The target is a PqqD family protein of the HPr-rel-A system, from Bowdeniella.

Target sequence: MDRKYSALPWASEFDGSTLWVAPLPQGPVLQLDGVAPSILQVLSESPEPLNVNELIDSLEGAGLPVPEEAHDQVRAFLESAVTYEIVAVTAAG

Starting nanobody (VHH), numbered sequentially: QVQLVESGGGLVQAGGSLRLSCAASGLLSGIKSTGWFRQAPGKEREFVAAIIDVLMIDYADSVKGRFTISRDNSKNTQYLQMNSLKPEDTAVYYCAAGRSLRPRRVSDLDYWGQGTQVTVSS

Co-folded model of the target and the binder:
């Protein structure tokens, strides 16, 4: 099954260098590093859930290339974000 | 198959700072998270901070803003910078690592160091 991801409600704070994010209405406040803030932004702006390849294509189209050795980090981030309830996952039907 | 060795603990006055190090060695493939737990006398071991696959960092509420976790992948070493220390931070600090993508409970971690004592005097 092809997994697709979408953003759940979240709050954020940018302190000039670091993005902090928390799931709404409650949950731990997390620091997002590297490409993770851009991943969350792409998901939040997408009208439909995206699979990993569509997400990576969107990042590259925005000038944020994701080299092949970093694809596993993107996948791990998405699955961790699901467990922290800032991202939802669905199976494509 | 993974060994974790902590260093950098000690005695410090309230308001002071310490930096803990955790060197990792052995078969590191499959490790998704690394972090720190602590155990104060008479209490259970509790979560402090963790790095999840380098893109996300999770801090316990009680240390956020005072502690900073980081990693140097070239040395397989993670660090915990502890600032604005309080007597309540007195504990044995344990480095931990595992496969969990949400490493907040002791049961979520597979490997542990032997611990380093941090004592904060008032």
């Amino acid at each position: 099954m092809d997994r697709k991801y979408s953003a759940l409600p979240w709050a954020s704070e940018f302190d000039g260098s670091t993005l902090w994010v928390a799931p709404l209405p409650q949950g731990p406040v997390l620091q997002l590093d590297g490409v993770a803030p851009s991943i969350l932004q792409v998901l939040s702006e997408s009208p439909e859930p995206l699979n990993v390849n569509e997400l990576i294509d969107s990042l590259e189209g925005a000038g944020l290339p994701v080299p092949e050795e970093a694809h596993d980090q993107v996948r791990a981030f998405l699955e961790s974000a699901v467990t922290y309830e800032i991202v939802a996952v669905t199976a494509a039907g | 198959q993974v060994q974790l060795v902590e260093s950098g603990g000690g005695l410090v006055q309230a308001g002071g700072s310490l930096r803990l190090s955790c060197a990792a060695s052995g078969l590191l493939s499959g490790i998704k998270s690394t972090g720190w737990f602590r155990q104060a006398p008479g209490k259970e071991r509790e979560f402090v901070a963790a790095i999840i696959d380098v893109l996300m960092i999770d801090y316990a509420d009680s240390v956020k803003g005072r502690f900073t976790i980081s990693r140097d992948n070239s040395k397989n070493t993670q660090y915990l910078q502890m600032n604005s220390l309080k007597p309540e931070d007195t504990a044995v600090y344990y480095c931990a690592a595992g496969r969990s993508l949400r490493p907040r409970r002791v049961s979520d971690l597979d490997y542990w160091g032997q611990g380093t004592q941090v004592t904060v005097s008032s």

All structures and binding outcomes described here are computational predictions, not measurements.

## Candidate 1: p.Met56Phe

The swap p.Met56Phe, in CDR2 of the starting binder, is computed to be strongly unfavorable. In the parent, Met56 nestles among the target's Leu30, Leu32, Phe77, Ser80 and Tyr84, whereas the candidate cannot be placed reliably. A rigid ring may not fit where flexible methionine does.

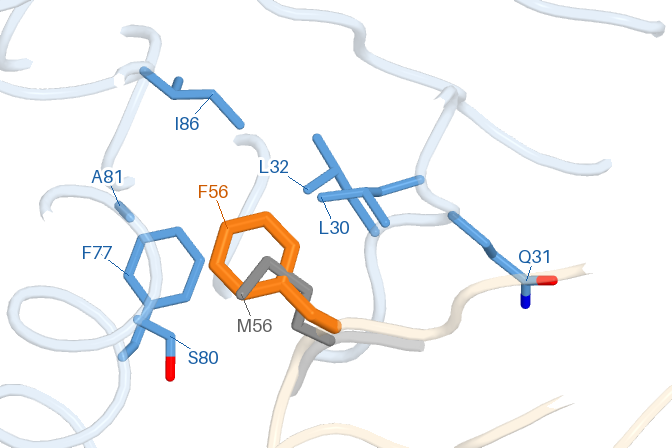
The p.Met56Phe site near target Leu30, Leu32, Phe77 and Ser80, with the old side chain gray, the new one orange and target residues blue. These views use one predicted model apiece and draw its polar contacts as dashes; a bond that most other predictions lack is treated as absent in the text.

## Candidate 2: p.Asp53Phe

By the score, p.Asp53Phe in CDR2 is far inferior to the parent. Asp53 rests against Ala76 on a target helix, and phenylalanine leaves the binding mode uncertain. The ring is probably too bulky for this spot.

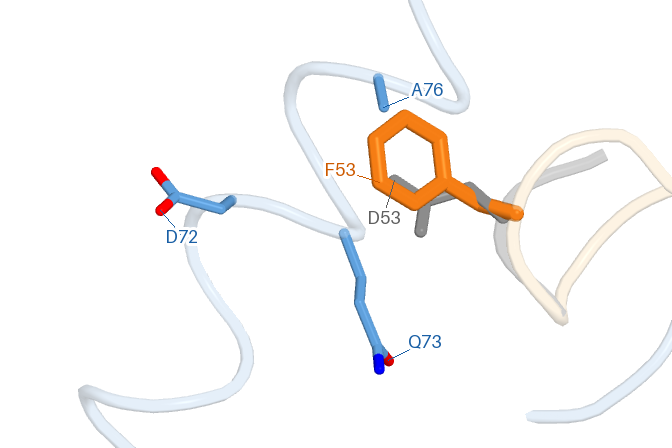
The p.Asp53Phe swap with target Asp72, Gln73 and Ala76.

## Candidate 3: p.Arg102Asn

In CDR3, p.Arg102Asn is computed to be about neutral, so the parent stays. Arg102 hydrogen-bonds to the backbone of target Thr83 and lies against Thr83 and Tyr84, while the shorter asparagine only grazes Tyr84. Losing these contacts at no clear cost suggests that the arginine is dispensable.

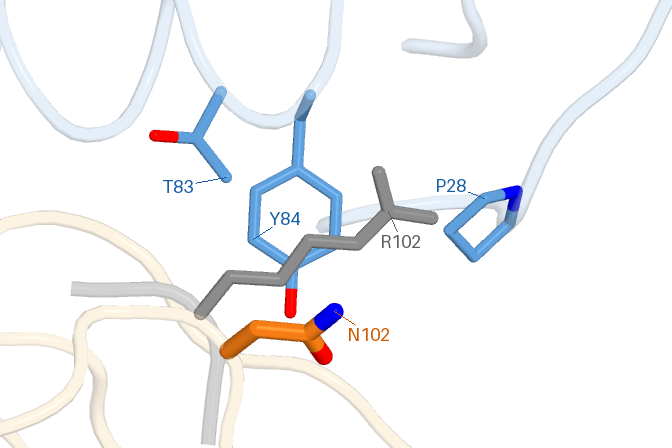
The p.Arg102Asn swap with target Pro28, Thr83 and Tyr84.

## Candidate 4: p.Met56Glu

The candidate carrying p.Met56Glu is far inferior by the score. Methionine's contacts with the target's Leu30, Leu32 and Phe77 give way to no dependable complex. Burying a charge among these greasy residues is likely costly, so position 56 seems to need both hydrophobicity and the proper shape.

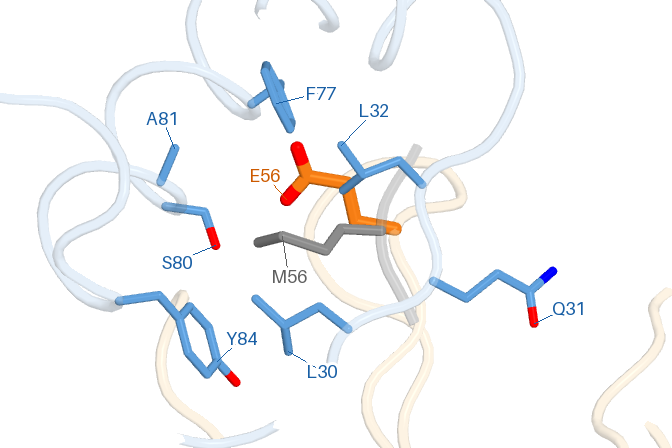
The p.Met56Glu variant laid onto the parent's pose, near target Leu30, Leu32, Phe77 and Tyr84.

## Candidate 5: p.Asp53Leu

The score puts p.Asp53Leu level with the parent, which is retained. Leucine keeps aspartate's contact with target Ala76, reaches Phe77 and makes a backbone hydrogen bond to Gln73. The negative charge appears unnecessary, but added hydrophobic contact brings no evident gain.

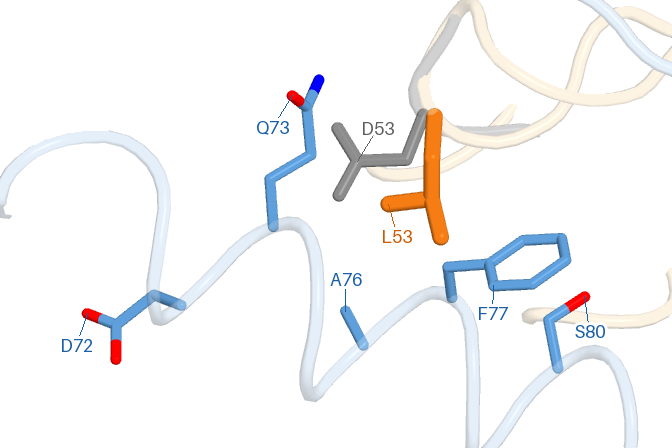
The p.Asp53Leu swap with target Gln73, Ala76 and Phe77.

## Candidate 6: p.Asp58Ala

Trimming a CDR2 side chain with p.Asp58Ala is computed to make little difference, and the parent stands. Asp58 touches target Leu30 and Tyr84 and hydrogen-bonds to the latter; alanine keeps only a contact with Tyr84. Shifts elsewhere may compensate, including a new backbone hydrogen bond between binder Tyr59 and target Val29.

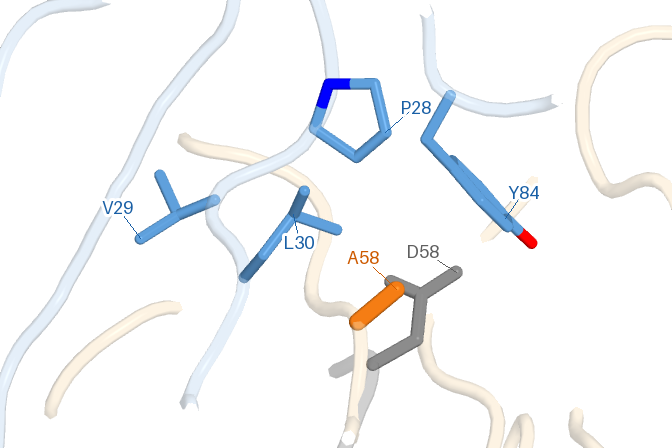
The p.Asp58Ala swap with target Val29, Leu30 and Tyr84.

## Candidate 7: p.Leu101Phe

The CDR3 swap p.Leu101Phe roughly ties with the parent by the score and is not kept. Leu101 lies against target Glu79 and Ser80, with a backbone hydrogen bond to Ser80. Phenylalanine extends the packing to Thr83 but lacks that bond, and binder Arg102 loses its bond to Thr83. Gains and losses may cancel.

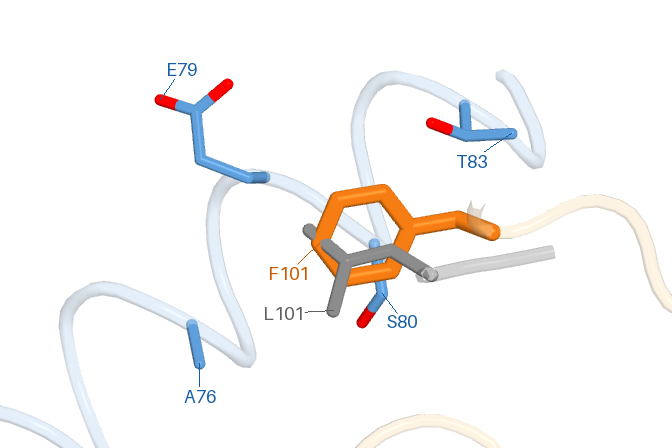
The p.Leu101Phe swap with target Glu79, Ser80 and Thr83.

## Candidate 8: p.Ile52Gln

In CDR2, p.Ile52Gln is computed to be unfavorable. Ile52 only brushes target Ser80 and Tyr84, yet glutamine leaves the pose in doubt. Such faint contacts do not explain the result, though isoleucine may help support the loop.

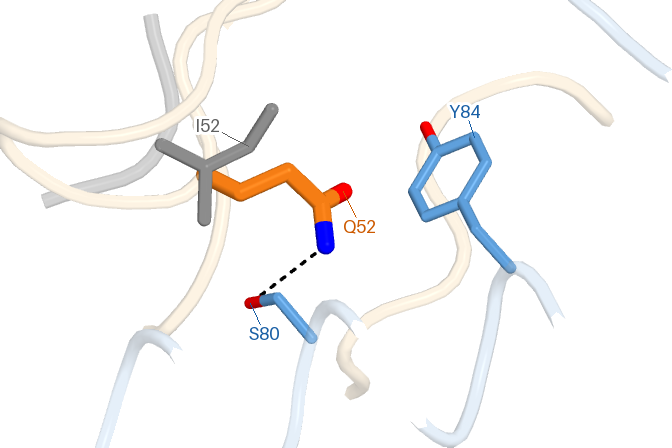
The p.Ile52Gln swap with target Ser80 and Tyr84.

## Candidate 9: p.Leu55Ile

With p.Leu55Ile in CDR2, the candidate is inferior by the score. Leu55 forms a backbone hydrogen bond with target Asp33 and leans on Gln73 and Phe77, while its isomer yields no trustworthy complex. Branching next to the backbone may disturb the loop or shorten the side chain's reach.

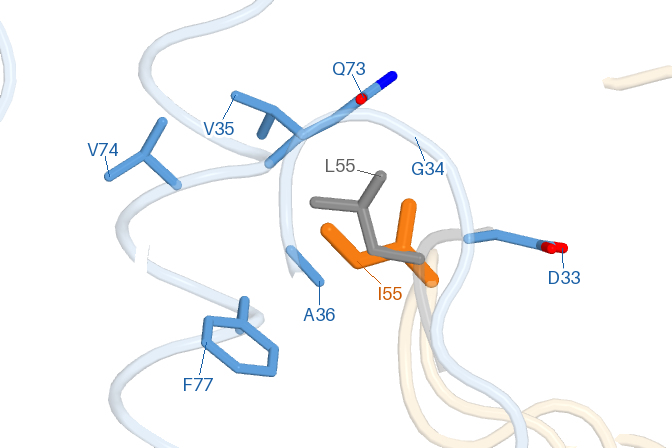
The p.Leu55Ile swap with target Asp33, Gln73 and Phe77.

## Candidate 10: p.Arg104Tyr

The CDR3 swap p.Arg104Tyr is computed to be highly unfavorable. Arg104 touches target Pro28, and with tyrosine no convincing pose emerges. That contact also disappears in some neutral candidates, so its loss is a poor explanation. An effect on loop shape is possible.

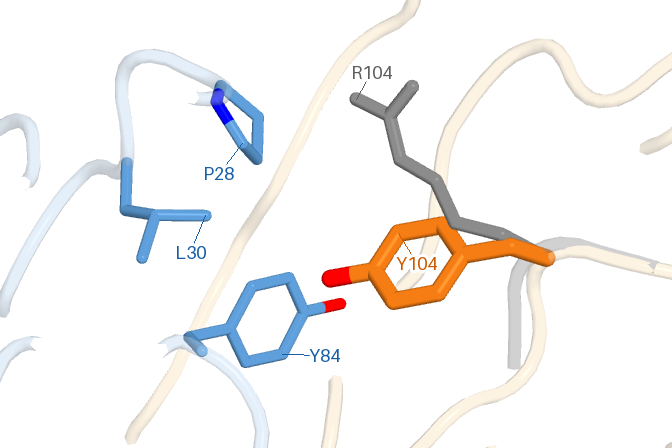
The p.Arg104Tyr variant laid onto the parent's pose, near target Pro28, Leu30 and Tyr84.

## Candidate 11: p.Pro103Glu

Also in CDR3, p.Pro103Glu proves much inferior by the score. Pro103 makes only glancing contact with target Tyr84, and the glutamate variant cannot be positioned with confidence. The contacts say little, but a long, charged side chain may be unwelcome beside this ring.

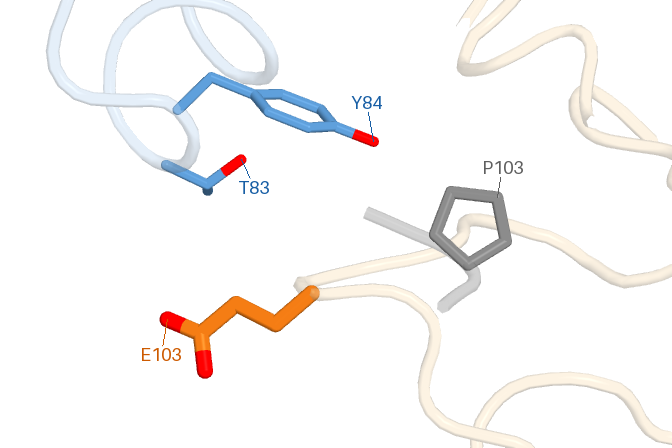
The p.Pro103Glu variant laid onto the parent's pose, near target Thr83 and Tyr84.

## Candidate 12: p.Pro103Tyr

The swap p.Pro103Tyr is computed to be very unfavorable. Proline's light touch on target Tyr84 is again replaced by an uncertain pose. Tyrosine is uncharged, so size may be the problem it shares with glutamate.

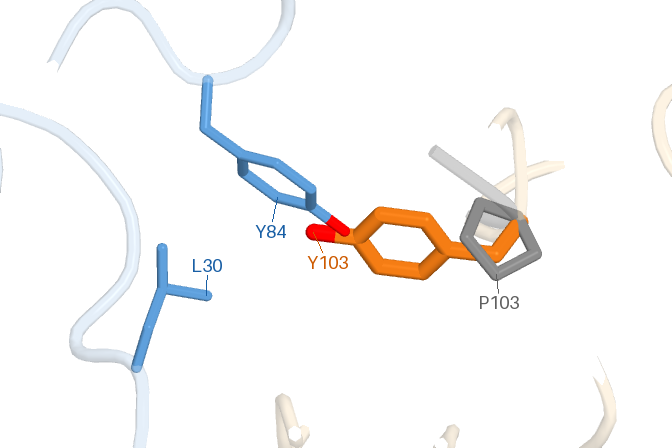
The p.Pro103Tyr variant laid onto the parent's pose, near target Leu30 and Tyr84.

## Candidate 13: p.Tyr59Arg

The score is essentially unchanged by p.Tyr59Arg in CDR2, leaving the parent in place. Like tyrosine, arginine lies against target Trp20, and it adds a hydrogen bond to Gln31, while binder Asp58 loses its bond to target Tyr84. Either flat-ended side chain seems able to cover the tryptophan.

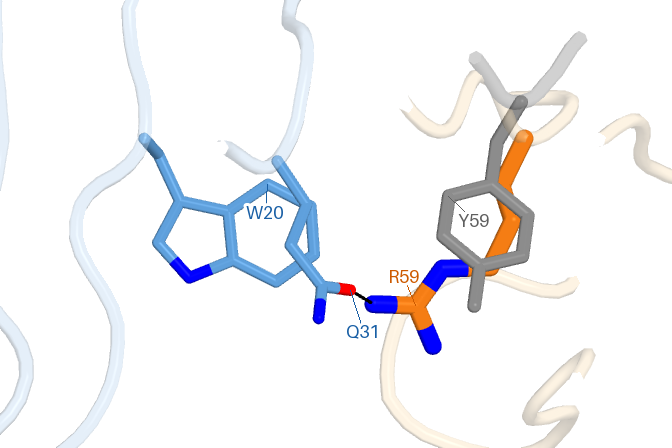
The p.Tyr59Arg swap with target Trp20 and Gln31.

## Candidate 14: p.Leu55Phe

The swap p.Leu55Phe is computed to be strongly favorable, and this candidate becomes the parent. Phenylalanine preserves leucine's backbone hydrogen bond with target Asp33 and its contacts with Gln73 and Phe77. It also spreads across Asp33, Gly34, Val35 and Ala36.

The ring probably fills a space between these target segments that leucine only partly occupies and isoleucine fits poorly. Elsewhere, binder Leu101 gains a contact with target Thr83 and a backbone hydrogen bond to Tyr84, while binder Asp58 gives up its bond to that tyrosine.

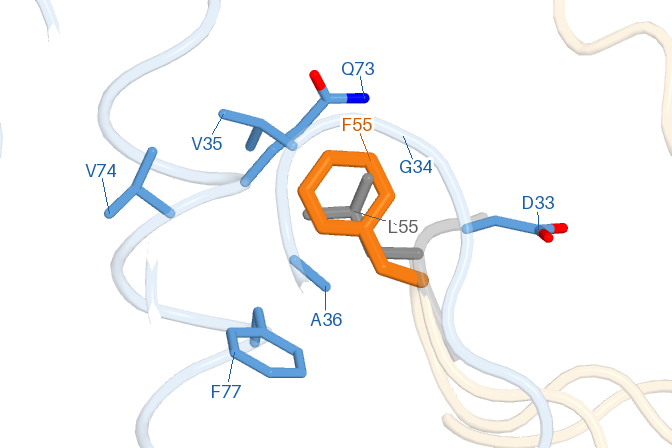
The p.Leu55Phe swap with target Asp33, Gly34, Val35, Ala36, Gln73 and Phe77.

## Candidate 15: p.Asp53Asn

Added to the parent carrying Phe55, p.Asp53Asn is superior by the score and is carried forward. Asp53 now only skims target Ala76 and Ser80. Asparagine settles against Ala76 and hydrogen-bonds to its backbone, as well as to Glu79 and Ser80.

Unlike aspartate, the amide can donate hydrogen bonds and is not repelled by Glu79. Leucine and phenylalanine, tried on the earlier parent, also remove the charge but have no side-chain donor, so the new bonds are the likelier source of the gain.

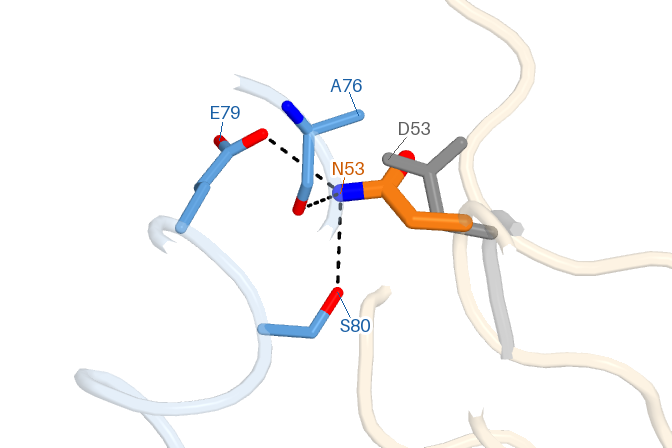
The p.Asp53Asn swap with target Ala76, Glu79 and Ser80.

## Candidate 16: p.Pro103Val

On the parent with Asn53 and Phe55, p.Pro103Val is computed to be favorable and is adopted. Valine, like proline, scarcely meets target Tyr84, though binder Met56 regains a contact with target Phe77 that lapsed with the previous swap. The direct contacts do not explain the gain. Valine stays compact and nonpolar, unlike glutamate or tyrosine, and may let CDR3 settle differently.

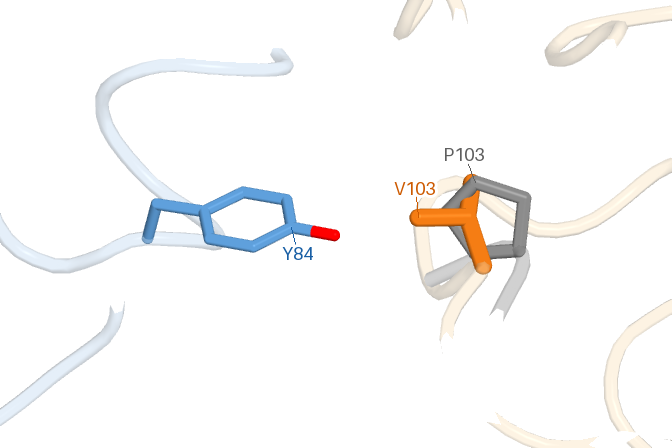
The p.Pro103Val swap with target Tyr84.

## Candidate 17: p.Leu101Ile

Against the parent that now includes Val103, p.Leu101Ile is inferior by the score and is dropped. Isoleucine keeps leucine's contact with target Thr83 and its backbone hydrogen bond to Tyr84, but trades Glu79 for Ser80. Binder Met56 also loses touch with target Ala81. Leucine and the tolerated phenylalanine both branch farther from the backbone and reach Glu79, which may suit this helix surface better.

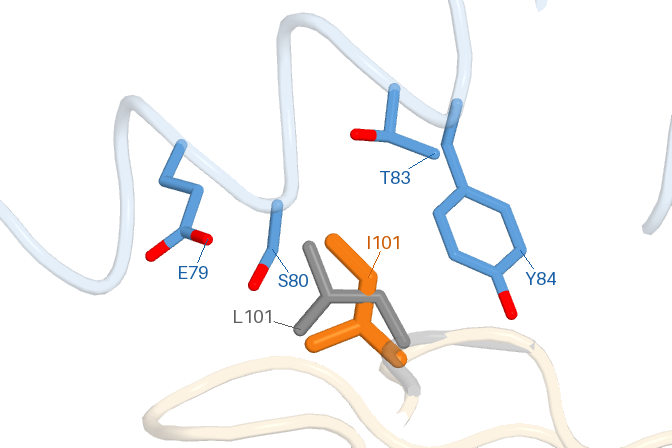
The p.Leu101Ile swap with target Glu79, Ser80, Thr83 and Tyr84.

## What the target wants

The best design carries p.Asp53Asn/p.Leu55Phe/p.Pro103Val. It is far superior to the starting nanobody by the score, and its interface is predicted with confidence.

Final sequence: QVQLVESGGGLVQAGGSLRLSCAASGLLSGIKSTGWFRQAPGKEREFVAAIINVFMIDYADSVKGRFTISRDNSKNTQYLQMNSLKPEDTAVYYCAAGRSLRVRRVSDLDYWGQGTQVTVSS

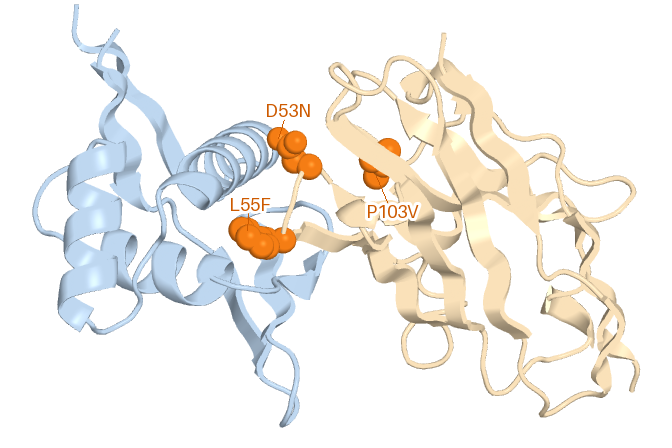
The final complex, with the target pale blue, the binder pale orange and the side chains that differ from the start as orange spheres.

The predictions favor an interface led by CDR2, with the backbones of binder Phe55 and Ile57 bonded to those of target Asp33 and Gln31. They favor an aromatic ring at binder position 55, between target Ala36 and Phe77, and flexible, hydrophobic methionine at 56, among target Leu30, Leu32, Phe77 and Tyr84. Position 53 does best with a small, neutral hydrogen-bond donor facing target Ala76, Glu79 and Ser80. In the final model, Lys32 of the binder's CDR1 also forms a salt bridge with that glutamate, though no swap tests it.

In CDR3, the predictions favor leucine at 101 and compact, nonpolar valine at 103, along with retaining Arg104 and, in CDR2, Ile52. Binder positions 58, 59 and 102 each tolerate the swap tried. The changes to avoid, as computed, are phenylalanine at 53 or 56, glutamate at 56 or 103, tyrosine at 103 or 104, glutamine at 52, and isoleucine at 55 or 101.